# Mutating a minibinder against a phage gp6-like head-tail connector protein

A methionine sits at the heart of this binding site, presenting its flexible, nonpolar side chain from one of the target's helices. The target is a phage gp6-like head-tail connector protein from Enterobacterales, and the binder is a 73-residue miniprotein with three helices.

Target sequence: MTPELEELRQQCRIDDKSEDALLTLYAQAAKAAAETFLNRTLVEKAQDVSGDALLLTTDIKLALMMMVGHWYANREAVSPEQLMPVPFSYRALLEPYRFKPL

Starting binder: SDEEFWEEFYREVAEHYEDFYEIILDFILSLLEELMEEARKKGSKSPRARLYEQLYRQVKREREEYRRRKAAQ

Predicted complex (target, then binder):
């Protein structure tokens, strides 16, 4: 959840903030998609790591940001490959962290 | 905290409102530089270290192409 950006958007009379709202949506979607793919919850503090919760390390942050960039570039896309080299490389970044139930 | 990571990202975007794609690409390159440096310190030529280098070159090329396209407008 990203409450501060939403508050800033409201305070600034969001004429030019439609892309801020879109980026917030993409960031939330990227985290949710990564959690679904991993079958794990992403947490930022090591003290919050428990069970299947996974620390949001630099390589996982990279995967999230590449997904955000991919969706942003492709919001009116002609070709995903021309805008961002993401598709399967993004999954390669996350695959080692995937929790595979028995 | 993941709130602090996203807050920092959104704050950077809000300050540089004009071009979110270039900001996203710069942020991605910064993360890749960190990962490649850590891999180099470990002396690793692992497949994962090669993936980081490949992605770095691809994203850097994408940023350069984007800058050219933007400058032509």
């Amino acid at each position: 959840m990203t409450p501060e950006l939403e508050e800033l958007r409201q305070q600034c009379r969001i004429d030019d903030k439609s892309e801020d709202a879109l980026l917030t949506l993409y960031a939330q979607a990227a985290k949710a998609a990564a959690e679904t793919f991993l079958n794990r919850t992403l947490v930022e503090k090591a003290q919050d790591v428990s069970g299947d919760a996974l620390l949001l390390t630099t390589d996982i942050k990279l995967a999230l940001m590449m997904m955000v960039g991919h969706w942003y570039a492709n919001r009116e896309a002609v070709s995903p490959e021309q805008l961002m080299p993401v598709p399967f490389s993004y999954r390669a970044l996350l695959e080692p962290y995937r929790f595979k139930p028995l | 905290s993941d709130e602090e990571f996203w807050e920092e990202f959104y704050r950077e975007v809000a300050e540089h409102y004009e071009d979110f794609y270039e900001i996203i690409l710069d942020f991605i390159l910064s993360l890749l530089e960190e990962l490649m440096e850590e891999a180099r310190k470990k002396g690793s030529k692992s497949p994962r270290a090669r993936l980081y280098e490949q992605l770095y070159r691809q994203v850097k090329r994408e940023r350069e192409e984007y800058r050219r396209r933007k400058a032509a407008q």

That methionine is target M65. In the starting design it is surrounded by binder F5, W6 and F9 from helix 1 and F27, I28 and L31 from helix 2, while binder helix 3 lies against target L93. All structures and effects here are computed, not measured, and come from comparing predicted interfaces. Each variant is judged against the working design, meaning the best one so far, and mutations always refer to the binder.

## 1. L31V+Y52W

This pair gives a large predicted loss. Binder L31, in helix 2, nestles among target T58, K61, L62 and M65, and binder Y52, in helix 3, rests on target L93. The model cannot place the variant reliably. Valine is shorter than leucine and less comfortable in a helix, while tryptophan needs more room than tyrosine, so either or both could be responsible. Neither is kept.

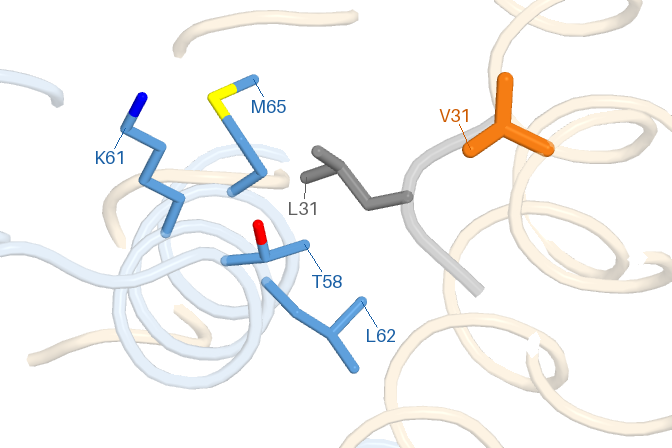
L31V laid onto the earlier pose beside target T58, K61, L62 and M65, with the old side chain gray, the new one orange and target residues blue. Throughout, dashed lines are the polar contacts of just the one model drawn; the description keeps to bonds found in a majority of the models.

## 2. Y21F

Predicted affinity increases with Y21F. The helix 2 tyrosine lies against target Y72 and A73. Phenylalanine keeps those neighbors and reaches target G69 as well, although binder Y10 loses touch with target T24. Glycine leaves an open patch on a helix surface, and a ring without its hydroxyl may settle there more easily. This variant becomes the working design.

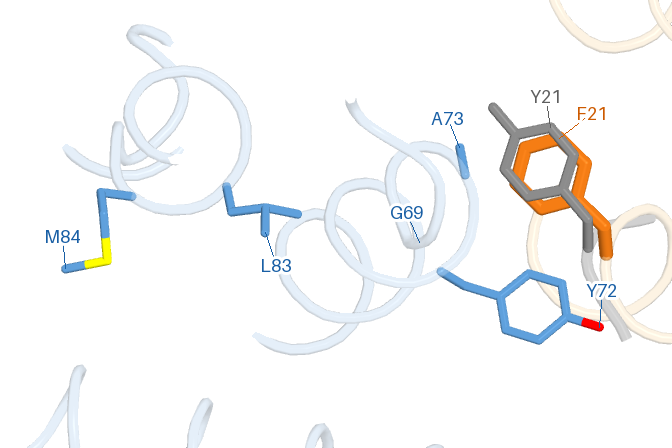
Y21F with target G69, Y72, A73, L83 and M84.

## 3. L35R

By the model, L35R is far less likely to bind. The leucine, further along helix 2, fits against target T58, D59 and L62, whereas the arginine variant has no dependable bound structure. A salt bridge to target D59 might seem attractive, but binder R48 already supplies one. Arginine probably sacrifices nonpolar packing while crowding another positive charge into the area.

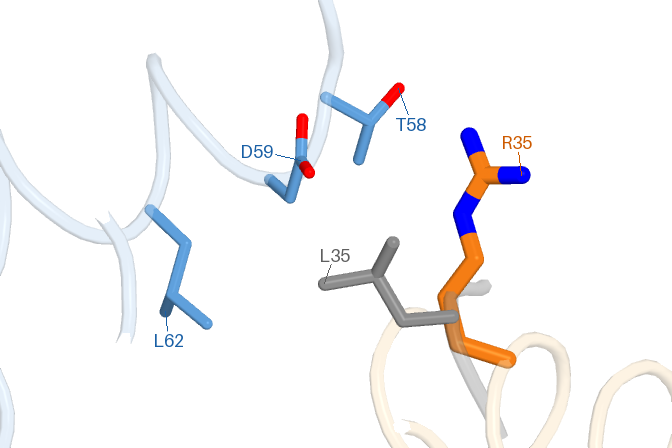
L35R superimposed on the earlier pose, with target T58, D59 and L62.

## 4. L35M

L35M is predicted to impair binding severely. The leucine's contacts with target T58, D59 and L62 again give way to an uncertain placement. Since methionine is uncharged and similar in size, hydrophobicity alone seems insufficient here. Its flexible, unbranched chain may fill the space less well than leucine's forked tip, and leucine stays.

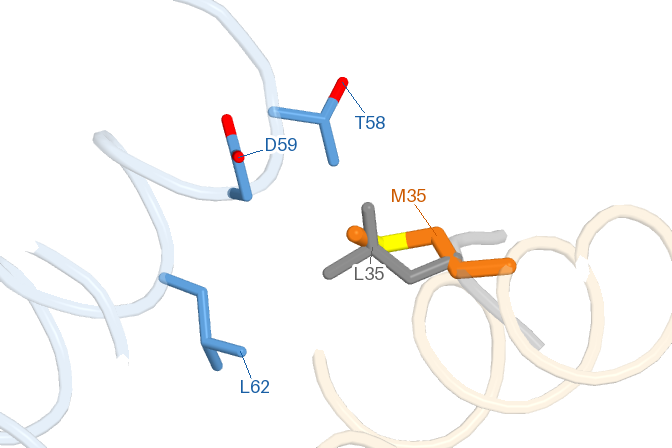
L35M overlaid on the earlier pose near target T58, D59 and L62.

## 5. F20A

F20A brings a predicted gain. Early in helix 2, the phenylalanine touches target L23 and Y72, and alanine retains only Y72. Other contacts appear, however: binder F9 meets target L23, binder Y10 returns to target T24, and binder I24 reaches target M65. One reading is that the bulky ring keeps its neighbors from settling onto the target. The working design now carries F20A+Y21F.

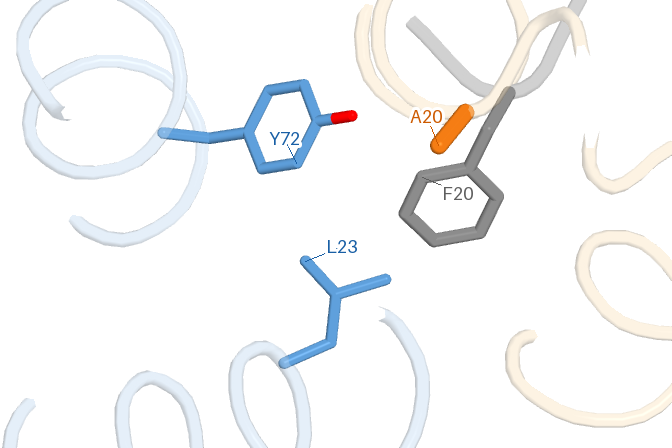
F20A beside target L23 and Y72.

## 6. L35I

Predicted affinity decreases sharply with L35I. Isoleucine touches target T58, D59 and L62 just as leucine does. Elsewhere, binder Y52 picks up target D59 and L62, and binder I24 loses target M65. These changes do not explain so large a drop. Moving the branch next to the backbone may spoil the detailed fit or weaken the helix, and the mutation is dropped.

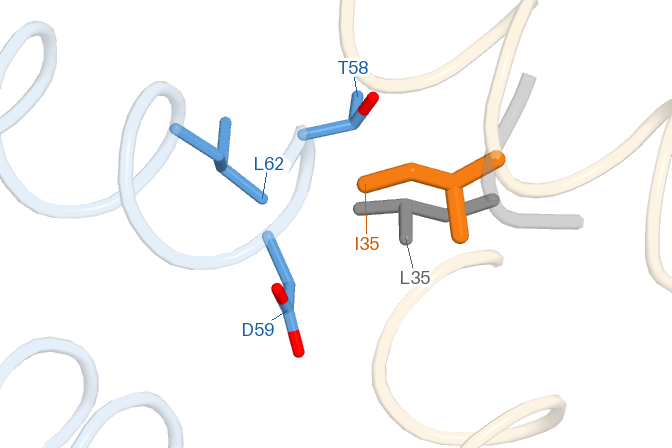
L35I among target T58, D59 and L62.

## 7. Y10R

Y10R leaves predicted binding about the same. The helix 1 tyrosine leans on target L23 and T24, while arginine only grazes T24, and binder I24 slips off target M65. The ring's packing apparently contributes little. With no gain to carry forward, tyrosine remains.

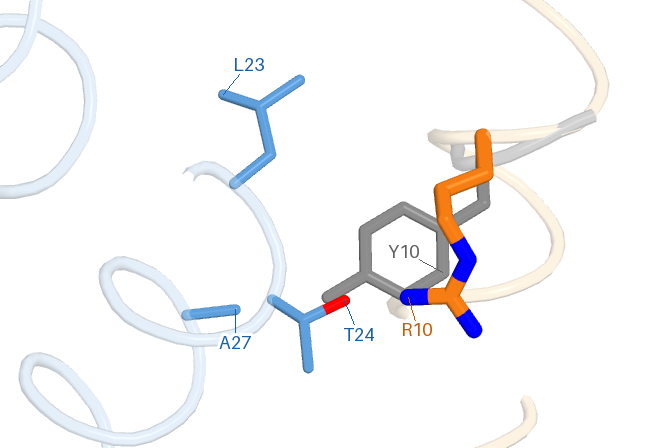
Y10R facing target L23, T24 and A27.

## 8. F21D

The model rates F21D about as likely to bind as the working design. Phenylalanine covers target G69, Y72 and A73. Aspartate holds on to Y72 and forms a salt bridge with target R75. The charge pair plausibly offsets the lost packing, so quite different chemistries can serve this position. The working design keeps phenylalanine.

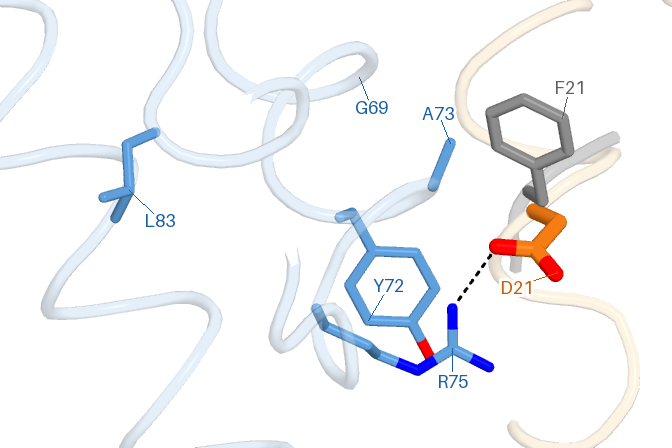
F21D with target G69, Y72, A73, R75 and L83.

## 9. F5Q+Q58I

Together, these mutations are predicted to destabilize the complex. Binder F5 lies across target K61 and M65, whereas glutamine offers only a hydrogen bond to K61. In helix 3, binder Q58 just brushes target P85, and isoleucine finds no lasting partner. Binder W6 also loses target A27, and binder F9 loses target L23. Looser nonpolar packing along helix 1 is a reasonable explanation, but neither mutation is tested alone. Both are discarded.

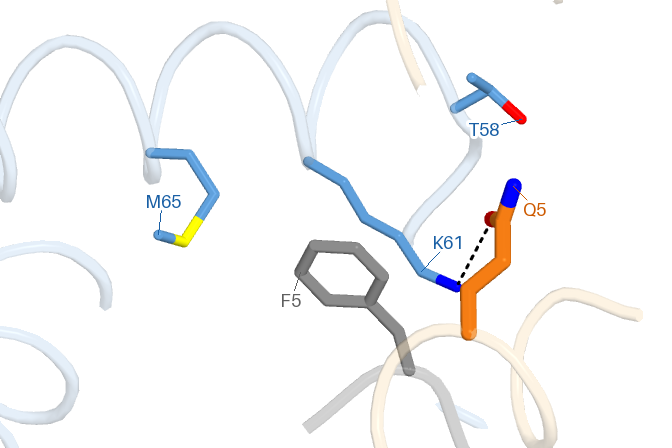
F5Q next to target T58, K61 and M65.

## 10. L35E

L35E produces a large predicted loss. Where leucine sits against target T58, D59 and L62, glutamate yields no trustworthy arrangement. It would put a negative charge near target D59 and a polar group against target L62. Repulsion may contribute, but uncharged replacements also fare badly, so losing leucine's shape is the likelier common cause.

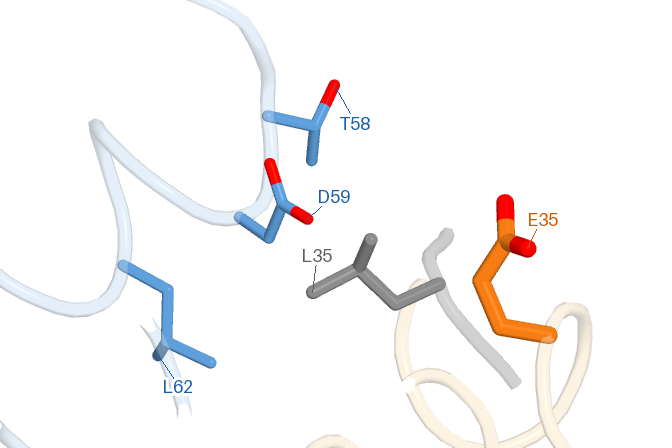
L35E placed on the earlier pose, alongside target T58, D59 and L62.

## 11. Y10S

Predicted affinity holds steady with Y10S. Serine gives up the tyrosine's contacts with target L23 and T24 and makes no consistent ones itself. Meanwhile, binder F5 gains a backbone hydrogen bond to target E44, and binder I24 loses target M65. Taken with Y10R, this suggests that position 10 does not need an aromatic ring. The working design is unchanged.

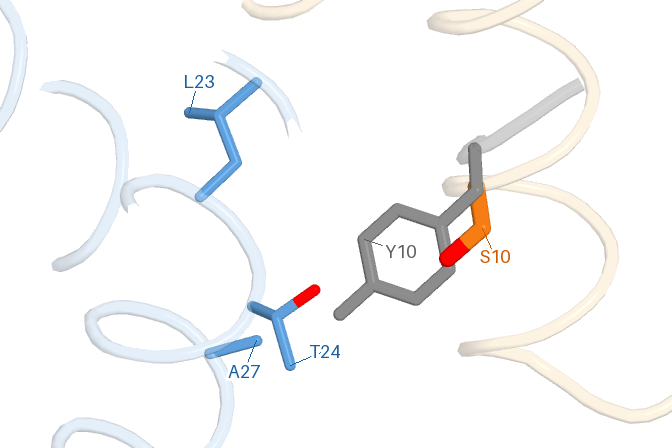
Y10S near target L23, T24 and A27.

## 12. F9Y

F9Y is neutral in the prediction and is not adopted. The helix 1 phenylalanine touches target L23 and M65, and tyrosine trades L23 for target A27 while staying on M65. Binder I24 loses its own contact with that methionine. The hydroxyl is probably tolerated because the ring still covers target M65, and aromatic rings generally pair well with methionine.

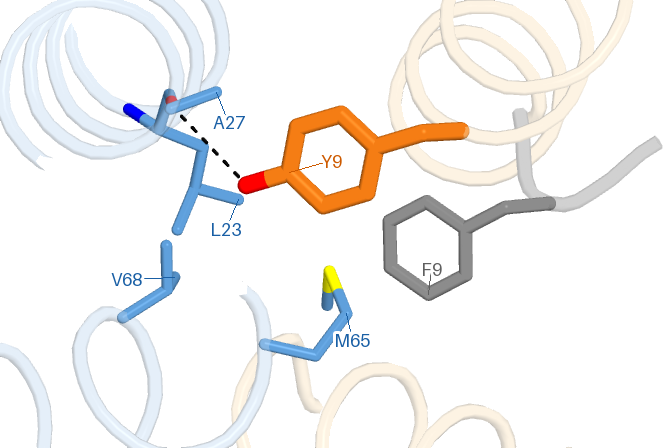
F9Y with target L23, A27, M65 and V68.

## 13. L55I

L55I makes no appreciable difference to predicted binding, so leucine stays. This helix 3 residue contacts target M66 and S89, and isoleucine adds target L93. An extra contact evidently need not mean a gain. The same swap is very costly at binder position 35, which shows how much a conservative mutation depends on its surroundings.

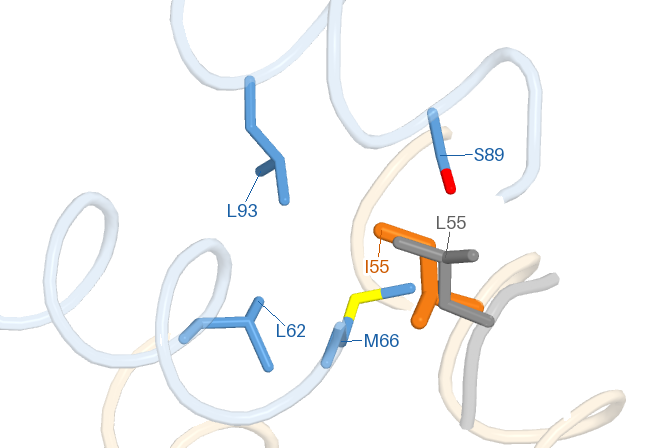
L55I beside target L62, M66, S89 and L93.

## 14. E62W

With E62W, predicted affinity is essentially unchanged. The helix 3 glutamate only skims target L83, M84 and P85, while tryptophan lies firmly against them. Binder I24 again loses target M65. A large ring suits that nonpolar stretch chemically, and the contacts do not make clear why it brings no benefit. The mutation is left out.

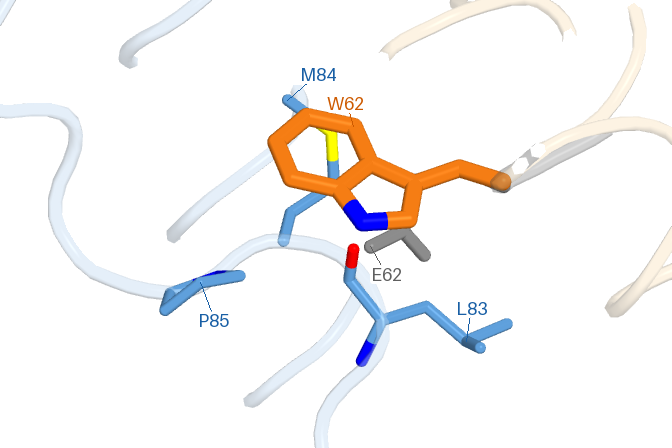
E62W alongside target L83, M84 and P85.

## 15. D2N+F21Y

This combination is predicted to improve binding. In the working design, binder D2, at the start of helix 1, has no stable partner. Asparagine hydrogen bonds to target K61 and to the backbone of target loop residues E44 and L56, and it also rests against both loop residues. The restored tyrosine at 21 keeps target Y72 and A73 but loses G69, while binder I24 gains target G69 and loses M65.

Unlike aspartate, asparagine can donate side-chain hydrogen bonds, and it brings no negative charge toward target E44. Since Y21F alone was favorable earlier, D2N may be the source of the gain, but no variant isolates it. Both are carried forward, making the working design D2N+F20A relative to the start.

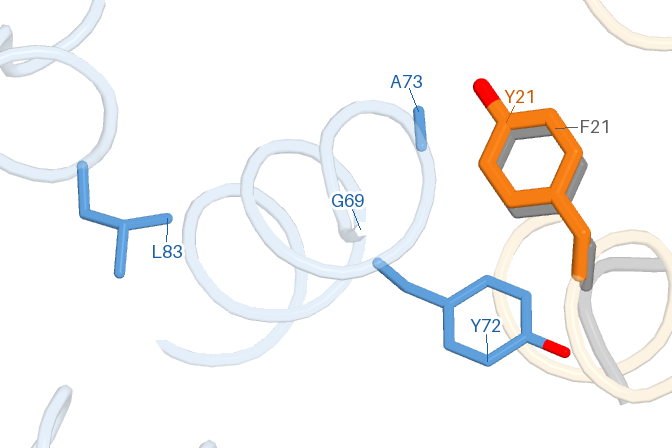
F21Y with target G69, Y72, A73 and L83.

## 16. L32P+R48Q

L32P+R48Q is much less likely to bind, according to the model. Binder L32 touches target L62. Binder R48 forms a salt bridge with target D59, hydrogen bonds to the backbone of target A92 and L93, and lies along L93. No reliable complex emerges for the variant. Proline could disrupt helix 2, and glutamine lacks arginine's charge and reach, but their effects cannot be separated. Neither is retained.

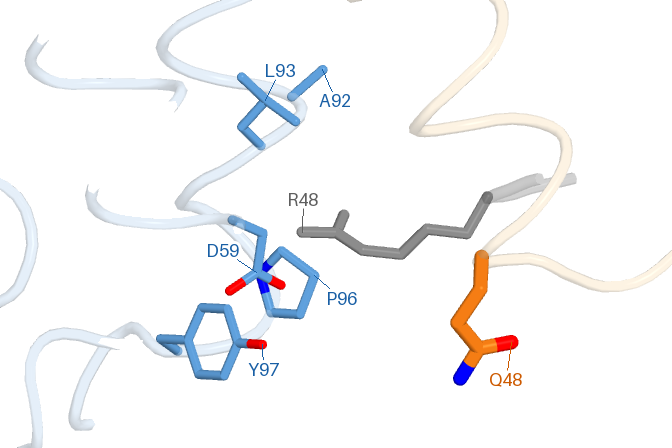
R48Q laid over the earlier pose, with target D59, A92, L93, P96 and Y97.

## 17. Y17P

Y17P is predicted to stabilize the complex. In the loop between helices 1 and 2, tyrosine touches target D16, whereas proline meets target E19. Helix 1 also gains packing, with binder N2 on target K61, binder W6 on target L56 and binder A14 on target D20. Proline restricts the backbone, and in this loop it may favor a turn that seats helix 1 more closely. It joins the working design.

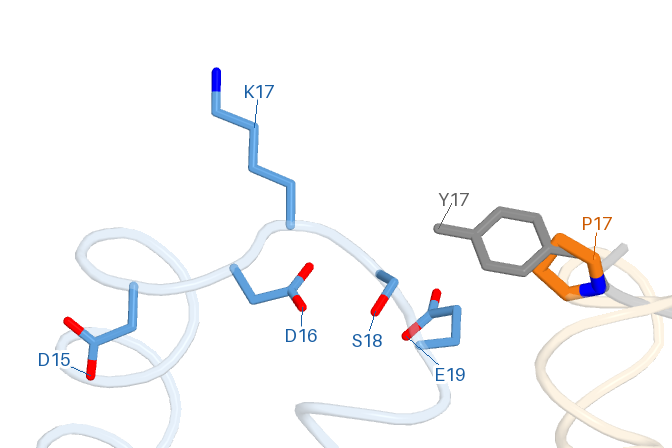
Y17P beside the target stretch from D15 to E19.

## 18. L35F

Predicted affinity falls steeply with L35F, and leucine is kept. Phenylalanine still contacts target T58, D59 and L62, but binder L31 loses target M65, binder W6 loses target L56, and the salt bridge from binder E3 to target K45 disappears. The larger ring may fit leucine's space poorly enough to shift the binder, consistent with a strict shape requirement here.

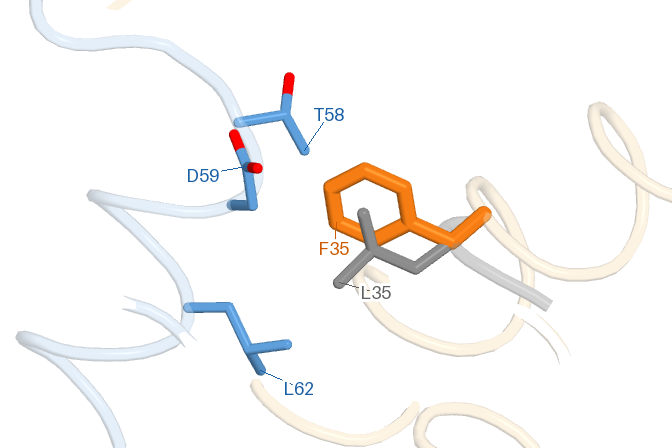
L35F with target T58, D59 and L62.

## The resulting design

The best design overall is variant 17, which carries D2N+Y17P+F20A and has the original tyrosine at position 21. By the model, it is far more likely to bind than the start, and its interface is predicted with confidence.

Final sequence: SNEEFWEEFYREVAEHPEDAYEIILDFILSLLEELMEEARKKGSKSPRARLYEQLYRQVKREREEYRRRKAAQ

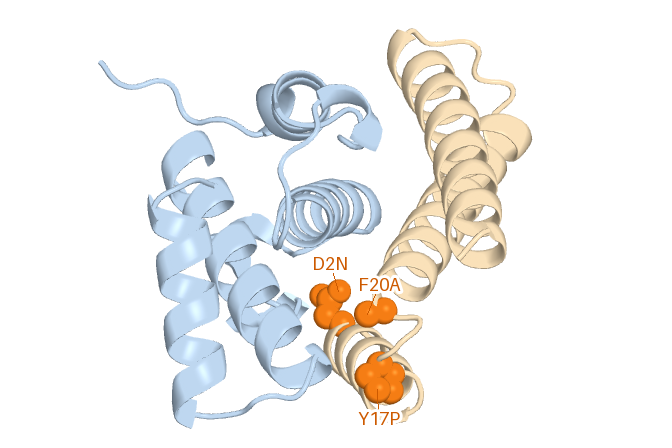
The whole final complex, with the target pale blue, the binder pale orange and the side chains changed by D2N+Y17P+F20A as orange spheres.

## What this target wants from a binder

The predictions favor a nonpolar face around target M65, supplied by binder F5, W6, F9, I28 and L31. The clearest preference is for leucine at binder position 35, against target T58, D59 and L62, where arginine, glutamate, methionine, isoleucine and phenylalanine all bring large predicted losses. Binder F5, L31, L32, R48 and Y52 are sensible to preserve, though the evidence comes only from contacts and paired mutations.

Around that core, the model favors a small residue at binder position 20, proline in the loop at 17 and, less certainly, a neutral hydrogen-bonding amide at 2. Position 21 accepts an aromatic ring or an aspartate paired with target R75. The swaps tried at binder positions 9, 10, 55 and 62 change little.

The predictions argue against reshaping position 35 or putting a bulky ring at 20, and general chemistry cautions against proline within helix 2. They also give no reason to add contacts for their own sake, since the fit of a side chain appears to matter more than how much of the target it touches.